The target is an organic hydroperoxide resistance transcriptional regulator from bacteria: MTENQTDPALDELLCFDLYAAQHAFGRLYKPLLAPLELTYPQYLVMRTLWANGAQSVGEIGRRLKLETNTVTPLLKRLETQGRVMRVRDPADERRVLVSLTDDGAALEADARHVPDRIFAATGLDRGEALELQARLRKLVARIDATG

The starting design is a 69-residue minibinder: SAELARKYQRLADILDNFQQEYELYEDLIERRRKEGASEAALEELRREKREMEEDFAEAYRKFVEFDFN

This is the structural model for those sequences.
Amino acid sequence: MTENQTDPALDELLCFDLYAAQHAFGRLYKPLLAPLELTYPQYLVMRTLWANGAQSVGEIGRRLKLETNTVTPLLKRLETQGRVMRVRDPADERRVLVSLTDDGAALEADARHVPDRIFAATGLDRGEALELQARLRKLVARIDATG
Amino acid sequence: SAELARKYQRLADILDNFQQEYELYEDLIERRRKEGASEAALEELRREKREMEEDFAEAYRKFVEFDFN
Repeated sequence: MTENQTDPALDELLCFDLYAAQHAFGRLYKPLLAPLELTYPQYLVMRTLWANGAQSVGEIGRRLKLETNTVTPLLKRLETQGRVMRVRDPADERRVLVSLTDDGAALEADARHVPDRIFAATGLDRGEALELQARLRKLVARIDATG
Repeated sequence: SAELARKYQRLADILDNFQQEYELYEDLIERRRKEGASEAALEELRREKREMEEDFAEAYRKFVEFDFN
């Protein structure tokens, strides 16, 4: 079956290409994250903690574009694994602060290669990757503005 | 509406995160079984998986309670 045969196929082709890209990145991330015992959303949590230090649950949610009740189970699993700890903020008892344990901090070295390995597997050069990123950001912003 | 679309996105996020953690535990348990882990070690992983399942069930219940009520 060829995908070049109809005009409706061109519209579906863009949406299908985005769907296929999401799945391809999922397949790419999974074996890279498996030795770390992390899912992709958990990896994103760890990345923001490595980069920014201790943060509230709300701050993590905002950075990941996830609601608090969606983030909480991710954090609980990371705490069970001994990678993070959650403590009530002494300056504001309504806030829960999330920080790295020693094991969670040490895990950064094992994860350091993941972005480079993902990038290398795409076969894109840096200019191509930046161009694609810029186009995707524009696309999302335009769709969000029409909603 | 835009508010309804945001509610469905939050549900999709909960379900996507759950699916990934479910697969992580299934893959981990199977790998440790093939490596010869004791039944006690395997049961501990199964207990962690059950705890994860309950945590996501709670997230889903809160989503229904606050976003669709």

The site spans target helices and loops, chiefly from Lys30 to Gln42 and from Lys65 to Gln81. It combines nonpolar side chains (Pro41, Leu66, Pro73, Leu74) with charged ones (Lys30, Glu37, Lys76, Arg77), and the binder meets it with two helices. All structures and binding outcomes here are computed rather than measured.

Round 1 changes the binder's asparagine 17 to tryptophan and arginine 31 to histidine, which shifts predicted binding unfavorably. Originally, Asn17 rests against target Pro41 and Leu74, and Arg31 forms a salt bridge with target Glu37. The variant cannot be placed reliably. Crowding by the indole or loss of charge could be responsible, and the starting sequence remains the working design.

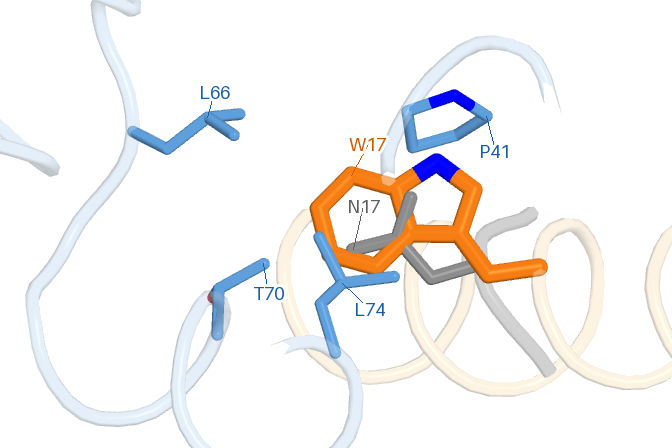
Asparagine 17 to tryptophan, with the old side chain gray, the new one orange, and target Pro41, Leu66, Thr70 and Leu74 blue. These views use one predicted model apiece and draw its polar contacts as dashes; the description keeps to bonds found in a majority of the models.

In round 2, the asparagine 17 to valine mutant should bind more avidly than the working design. This first-helix position trades contact with target Pro41 and Leu74 for Thr70. A small hydrophobic side chain probably suits this largely nonpolar patch better than an amide, which is costly to strip of water. Valine is carried forward.

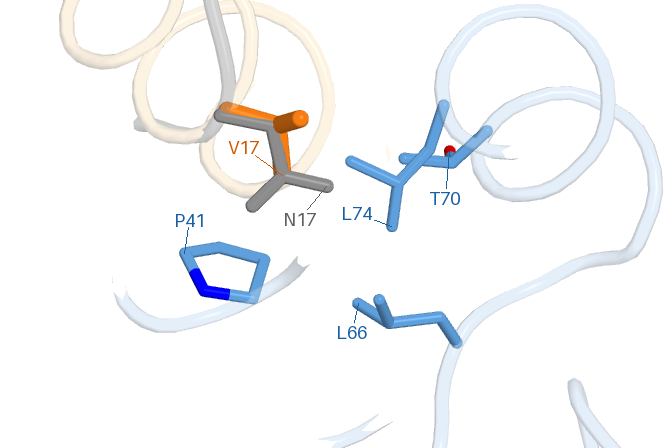
Asparagine 17 to valine, with target Pro41, Leu66, Thr70 and Leu74.

After round 3's substitution, phenylalanine 56 to tyrosine in the second helix, the modelled interface is about as stable as before. Both rings lie against target Pro73, and the hydroxyl adds a hydrogen bond to the backbone of target Leu74. That bond may only repay the cost of desolvation. Phenylalanine stays.

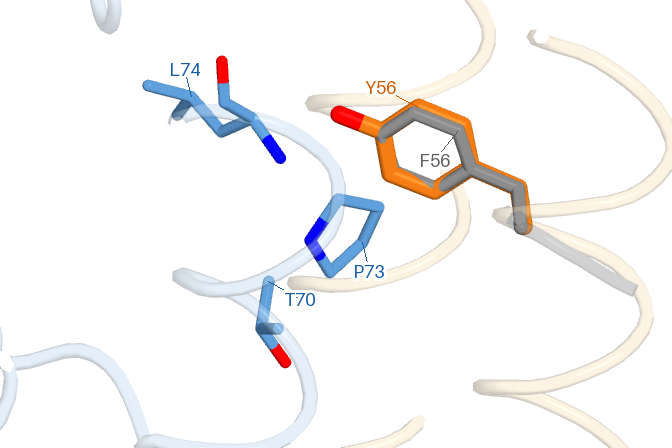
Phenylalanine 56 to tyrosine, with target Thr70, Pro73 and Leu74.

In round 4, glutamate 21 to asparagine is predicted to hinder binding. Glutamate, on the first helix, hydrogen bonds to target Thr39 and Gln42, whereas the shorter amide keeps only the Gln42 bond. Removing a negative charge near target Arg77 may also matter. The substitution is discarded.

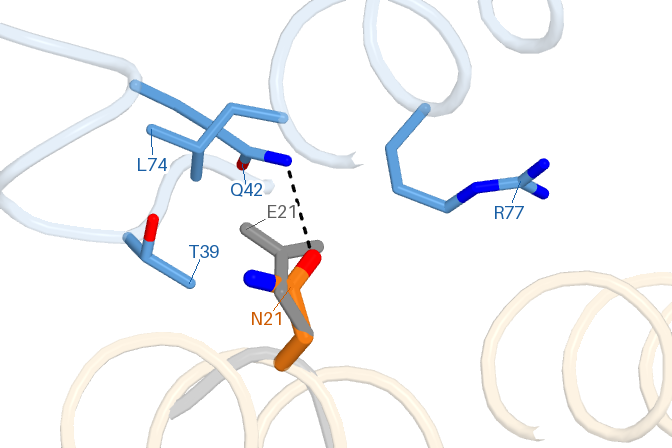
Glutamate 21 to asparagine, with target Thr39, Gln42, Leu74 and Arg77.

Round 5 pairs phenylalanine 56 to tyrosine with phenylalanine 63 to glutamine, and computed binding moves upward. Tyr56 again bonds to the backbone of target Leu74. Farther along the second helix, Phe63 only grazes target Asn69, whereas Gln63 hydrogen bonds to it. Since tyrosine alone is neutral, the gain seems to need glutamine, whose amide complements the target's. Both substitutions are kept.

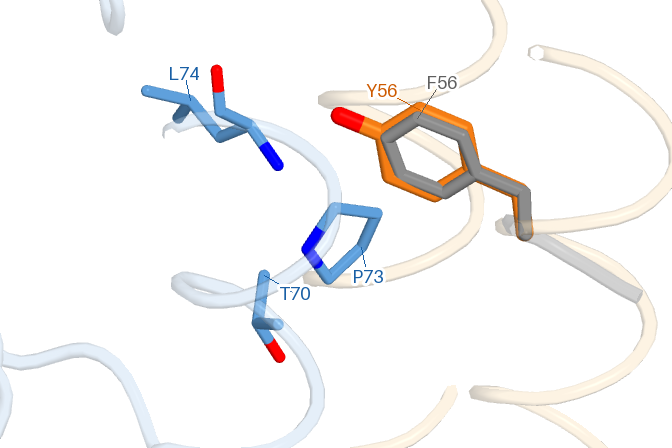
Phenylalanine 56 to tyrosine, beside target Thr70, Pro73 and Leu74.

Round 6 places arginine 10 to asparagine, aspartate 13 to proline and glutamate 21 to serine in the working design, causing a large unfavorable shift in predicted binding. Position 10 loses target Glu67, Pro13 scarcely reaches target Leu66, and Ser21 gives up the hydrogen bond to target Gln42 and the contact with Arg77. Proline also tends to disrupt helices, so several causes are plausible. None is retained.

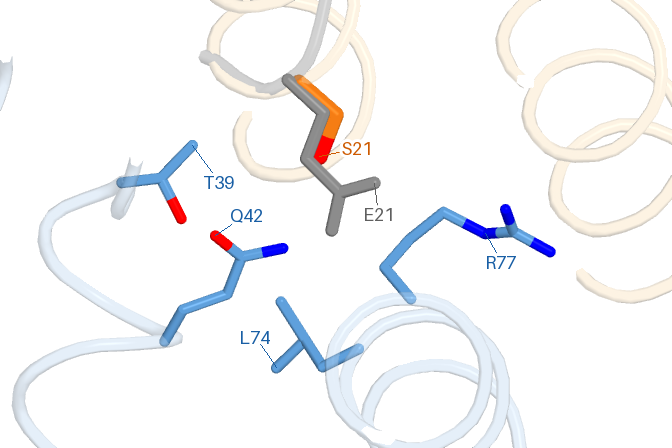
Glutamate 21 to serine, with target Thr39, Gln42, Leu74 and Arg77.

Round 7's mutant, with aspartate 13 to arginine, isoleucine 14 to asparagine and glutamate 21 to leucine, should bind far less avidly than the working design. Arg13 gains a hydrogen bond to the backbone of target Lys65, and Asn14 gains one to target Thr70. Leu21 touches target Thr39, Pro73 and Leu74 but loses Gln42 and Arg77. The new bonds apparently cannot offset removing an acid at 21, a hydrophobic side chain at 14, or both. The set is dropped.

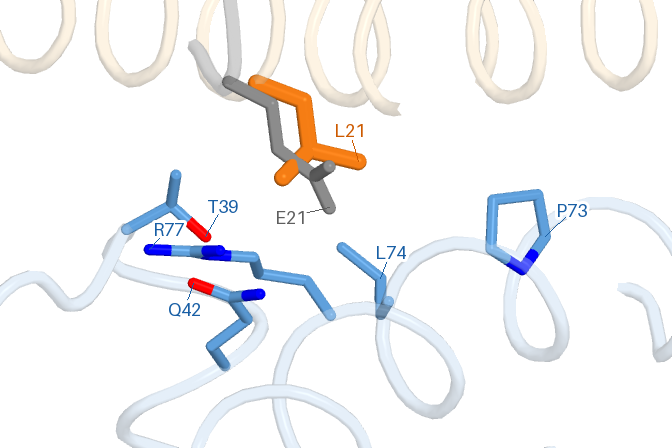
Glutamate 21 to leucine, with target Thr39, Gln42, Pro73, Leu74 and Arg77.

Round 8 changes arginine 6 to aspartate, tyrosine 25 to glutamate and tyrosine 56 to glutamine, and the modelled interface is much less stable. Position 6 loses its hydrogen bond to the backbone of target Gly147, position 25 leaves target Arg77, and position 56 releases target Pro73 and Leu74. Lost aromatic packing is a likely contributor, though no substitution is isolated. The working design stands.

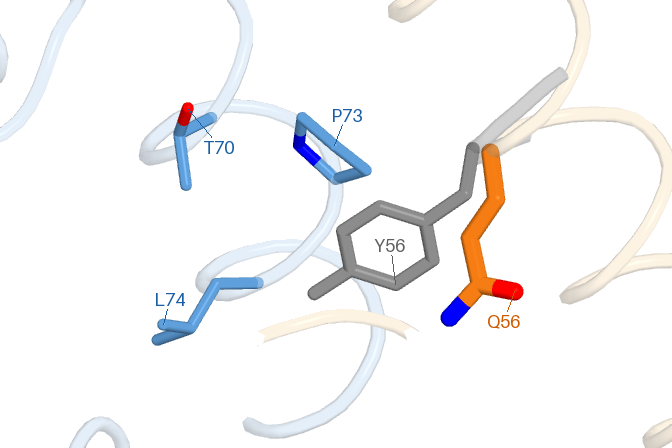
Tyrosine 56 to glutamine, with target Thr70, Pro73 and Leu74.

In round 9, isoleucine 14 to leucine, aspartate 27 to methionine and lysine 62 to isoleucine together are expected to help binding. Leu14 preserves the contact with target Thr70. Met27 exchanges a salt bridge to target Lys30 for packing against Ala34, and Ile62 settles on target Asn69, which lysine only brushes. Added nonpolar contact on both helices may explain the gain, although individual contributions are unknown. All three are carried forward.

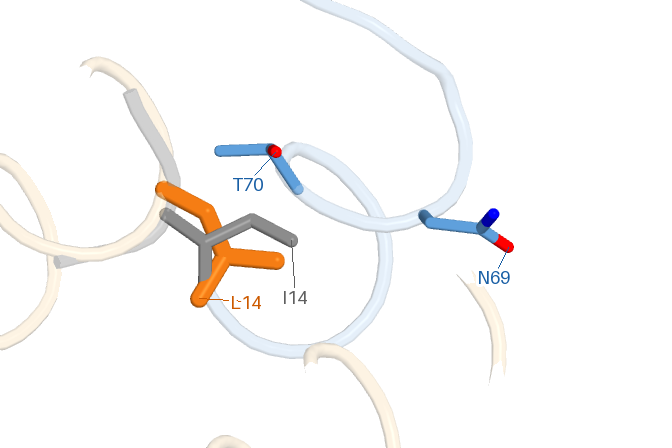
Isoleucine 14 to leucine, with target Asn69 and Thr70.

Round 10 combines arginine 6 to lysine, glutamate 21 to leucine and aspartate 55 to leucine, and computed binding moves sharply downward. In the working design, Arg6 hardly reaches target Gly147, but Glu21 lies against target Thr39 and Arg77, and Asp55 forms salt bridges with target Lys76 and Arg77. The variant yields no dependable complex, so blaming the lost acids is an inference. It is set aside.

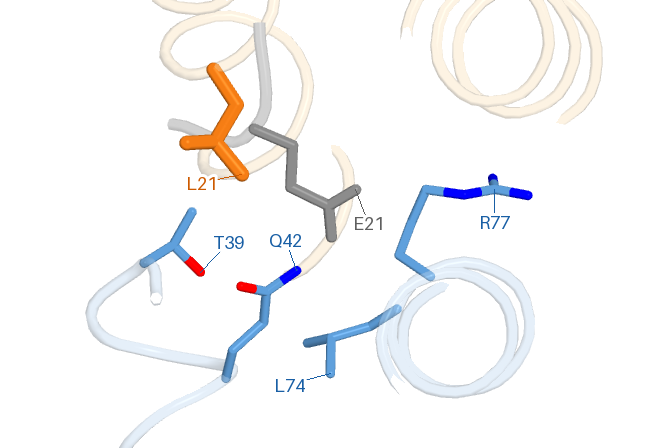
Glutamate 21 to leucine, overlaid on the earlier design's pose, with target Thr39, Gln42, Leu74 and Arg77.

In round 11, glutamine 20 to arginine shifts predicted binding very unfavorably. Glutamine, on the first helix, fits against target Thr39 and Pro41, while arginine finds no lasting contact, and binder Tyr25 also loses target Arg77. The longer, charged side chain may be hard to accommodate here. Glutamine stays.

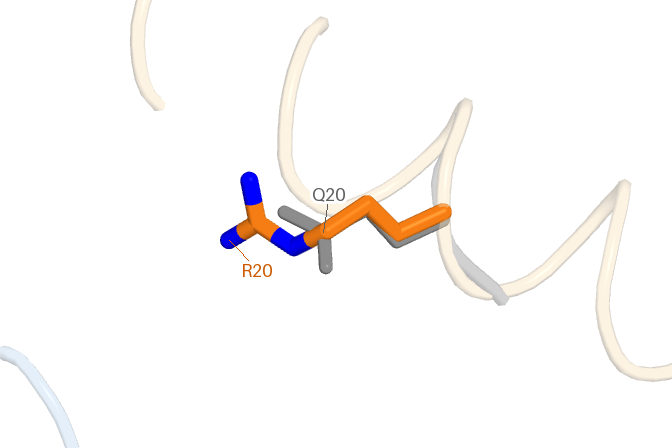
Glutamine 20 to arginine, with the old binder overlaid on the new pose and no target residue near enough to draw.

Round 12's mutant, with glutamate 21 to aspartate, arginine 31 to lysine and tyrosine 56 to phenylalanine, should bind about as the working design does. Asp21 replaces packing against target Thr39 and Arg77 with a hydrogen bond to Gln42. Lys31 maintains the salt bridge to target Glu37, and Phe56 keeps target Pro73 without the bond to Leu74. Conserving charge and aromatic character appears sufficient. The working design is unchanged.

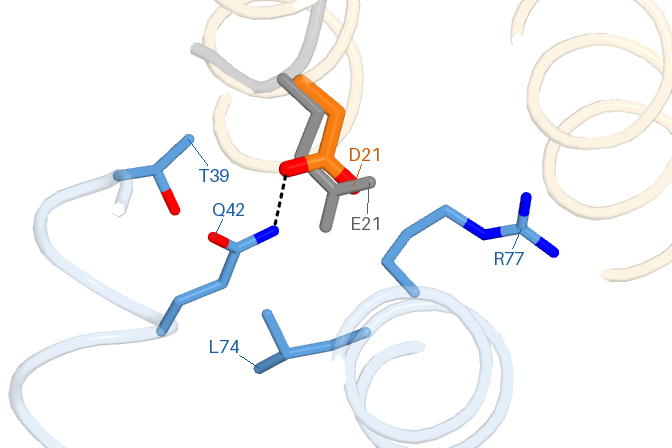
Glutamate 21 to aspartate, with target Thr39, Gln42, Leu74 and Arg77.

After round 13's arginine 10 to lysine and arginine 31 to tryptophan, the interface is predicted to be far less stable. Beforehand, Arg10 leans on target Glu67 and Arg31 pairs with target Glu37; afterward, the binder's placement is uncertain. Lysine conserves charge, so suspicion falls on the bulky, neutral tryptophan, but it is not tested alone. Neither is kept.

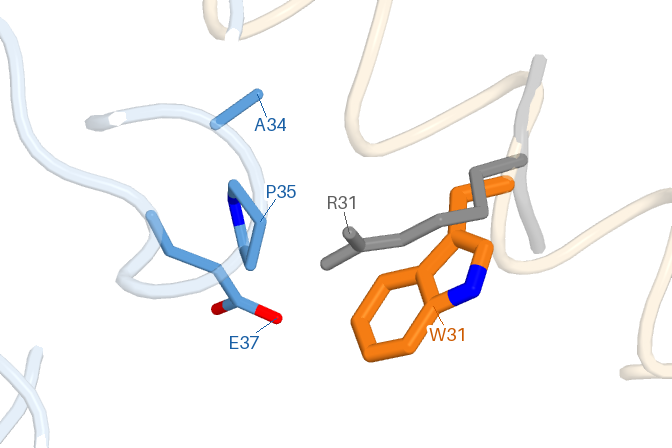
Arginine 31 to tryptophan, overlaid on the earlier design's pose, with target Ala34, Pro35 and Glu37.

In round 14, aspartate 55 to lysine is expected to hinder binding severely. The second helix loses this position's salt bridges to target Lys76 and Arg77, and lysine finds no steady partner. Reversing the charge probably turns attraction into repulsion, which a new salt bridge from binder Glu48 to target Arg77 does not offset. Aspartate stays.

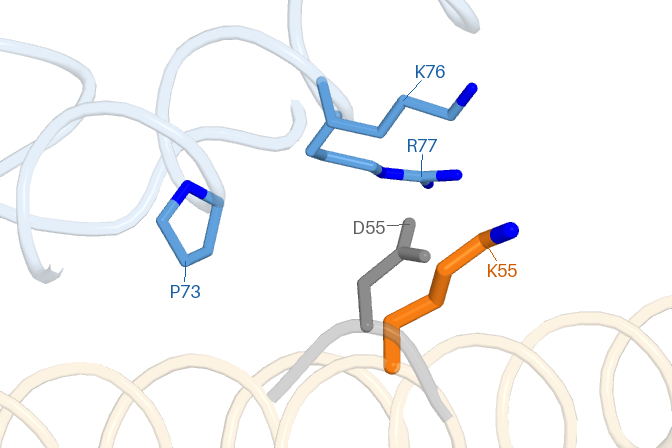
Aspartate 55 to lysine, with target Pro73, Lys76 and Arg77.

Round 15 changes glutamate 21 to tryptophan, and modelled binding moves steeply downward. Glutamate sits against target Thr39 and Arg77, but the variant gives no trustworthy structure to compare. The indole removes the negative charge and may also be too large for the space. Glutamate is retained.

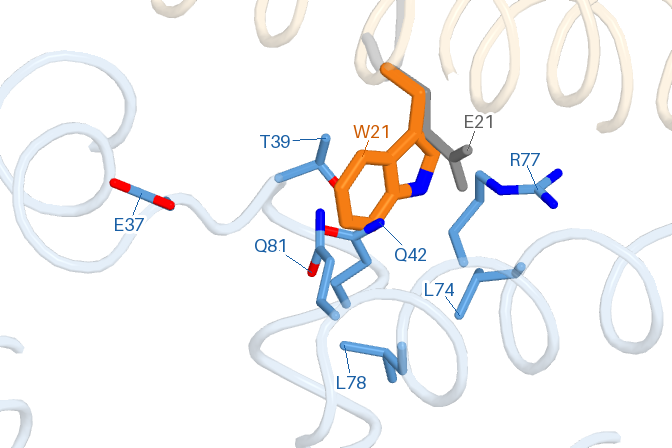
Glutamate 21 to tryptophan, overlaid on the earlier design's pose, with target residues including Thr39, Gln42, Leu74 and Arg77.

In round 16, glutamate 51 to threonine with alanine 59 to methionine shifts predicted binding unfavorably. Position 51 loses its salt bridge to target Lys76. Met59 keeps alanine's contact with target Pro73 and extends to target Asn69, which binder Ile62 no longer rests against. Lost charge or competition between second-helix neighbors could account for the decline. Both substitutions are dropped.

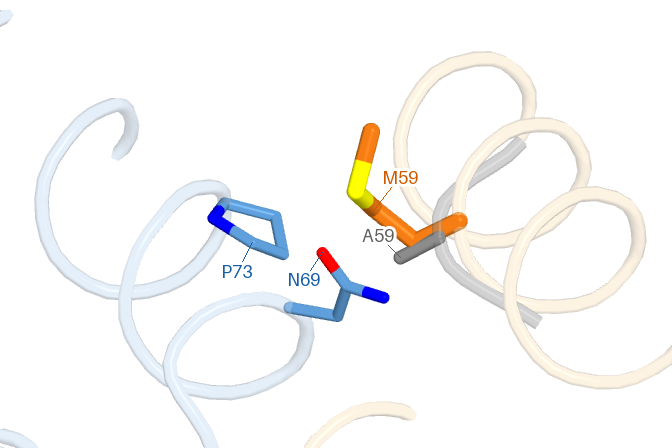
Alanine 59 to methionine, with target Asn69 and Pro73.

The best design is that of round 9, predicted to bind far better than the start and carrying Leu14, Val17, Met27, Tyr56, Ile62 and Gln63: SAELARKYQRLADLLDVFQQEYELYEMLIERRRKEGASEAALEELRREKREMEEDYAEAYRIQVEFDFN

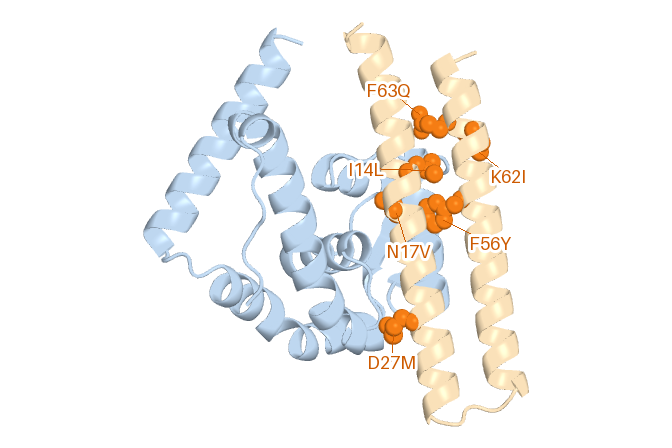
The final complex, with the target pale blue, the binder pale orange, and side chains that differ from the start as orange spheres.

Against this target, the predictions favor compact nonpolar contacts bordered by complementary charges. On the binder's first helix, they favor a small hydrophobic residue at 17 against target Pro41, Thr70 and Leu74, glutamine at 20 against target Thr39 and Pro41, and an acid at 21 near target Gln42 and Arg77. On the second, they favor aspartate at 55 facing target Lys76 and Arg77, and a hydrogen-bonding amide at 63 facing target Asn69.

Grouped substitutions give less direct support for a positive charge at 31 opposite target Glu37, an acid at 51, either phenylalanine or tyrosine at 56 over target Pro73, and hydrophobic side chains at 14, 27 and 62. The predictions most clearly disfavor arginine at 20, lysine at 55 and uncharged replacements at 21. They also suggest avoiding tryptophan at 17 or 31 and proline within the first helix.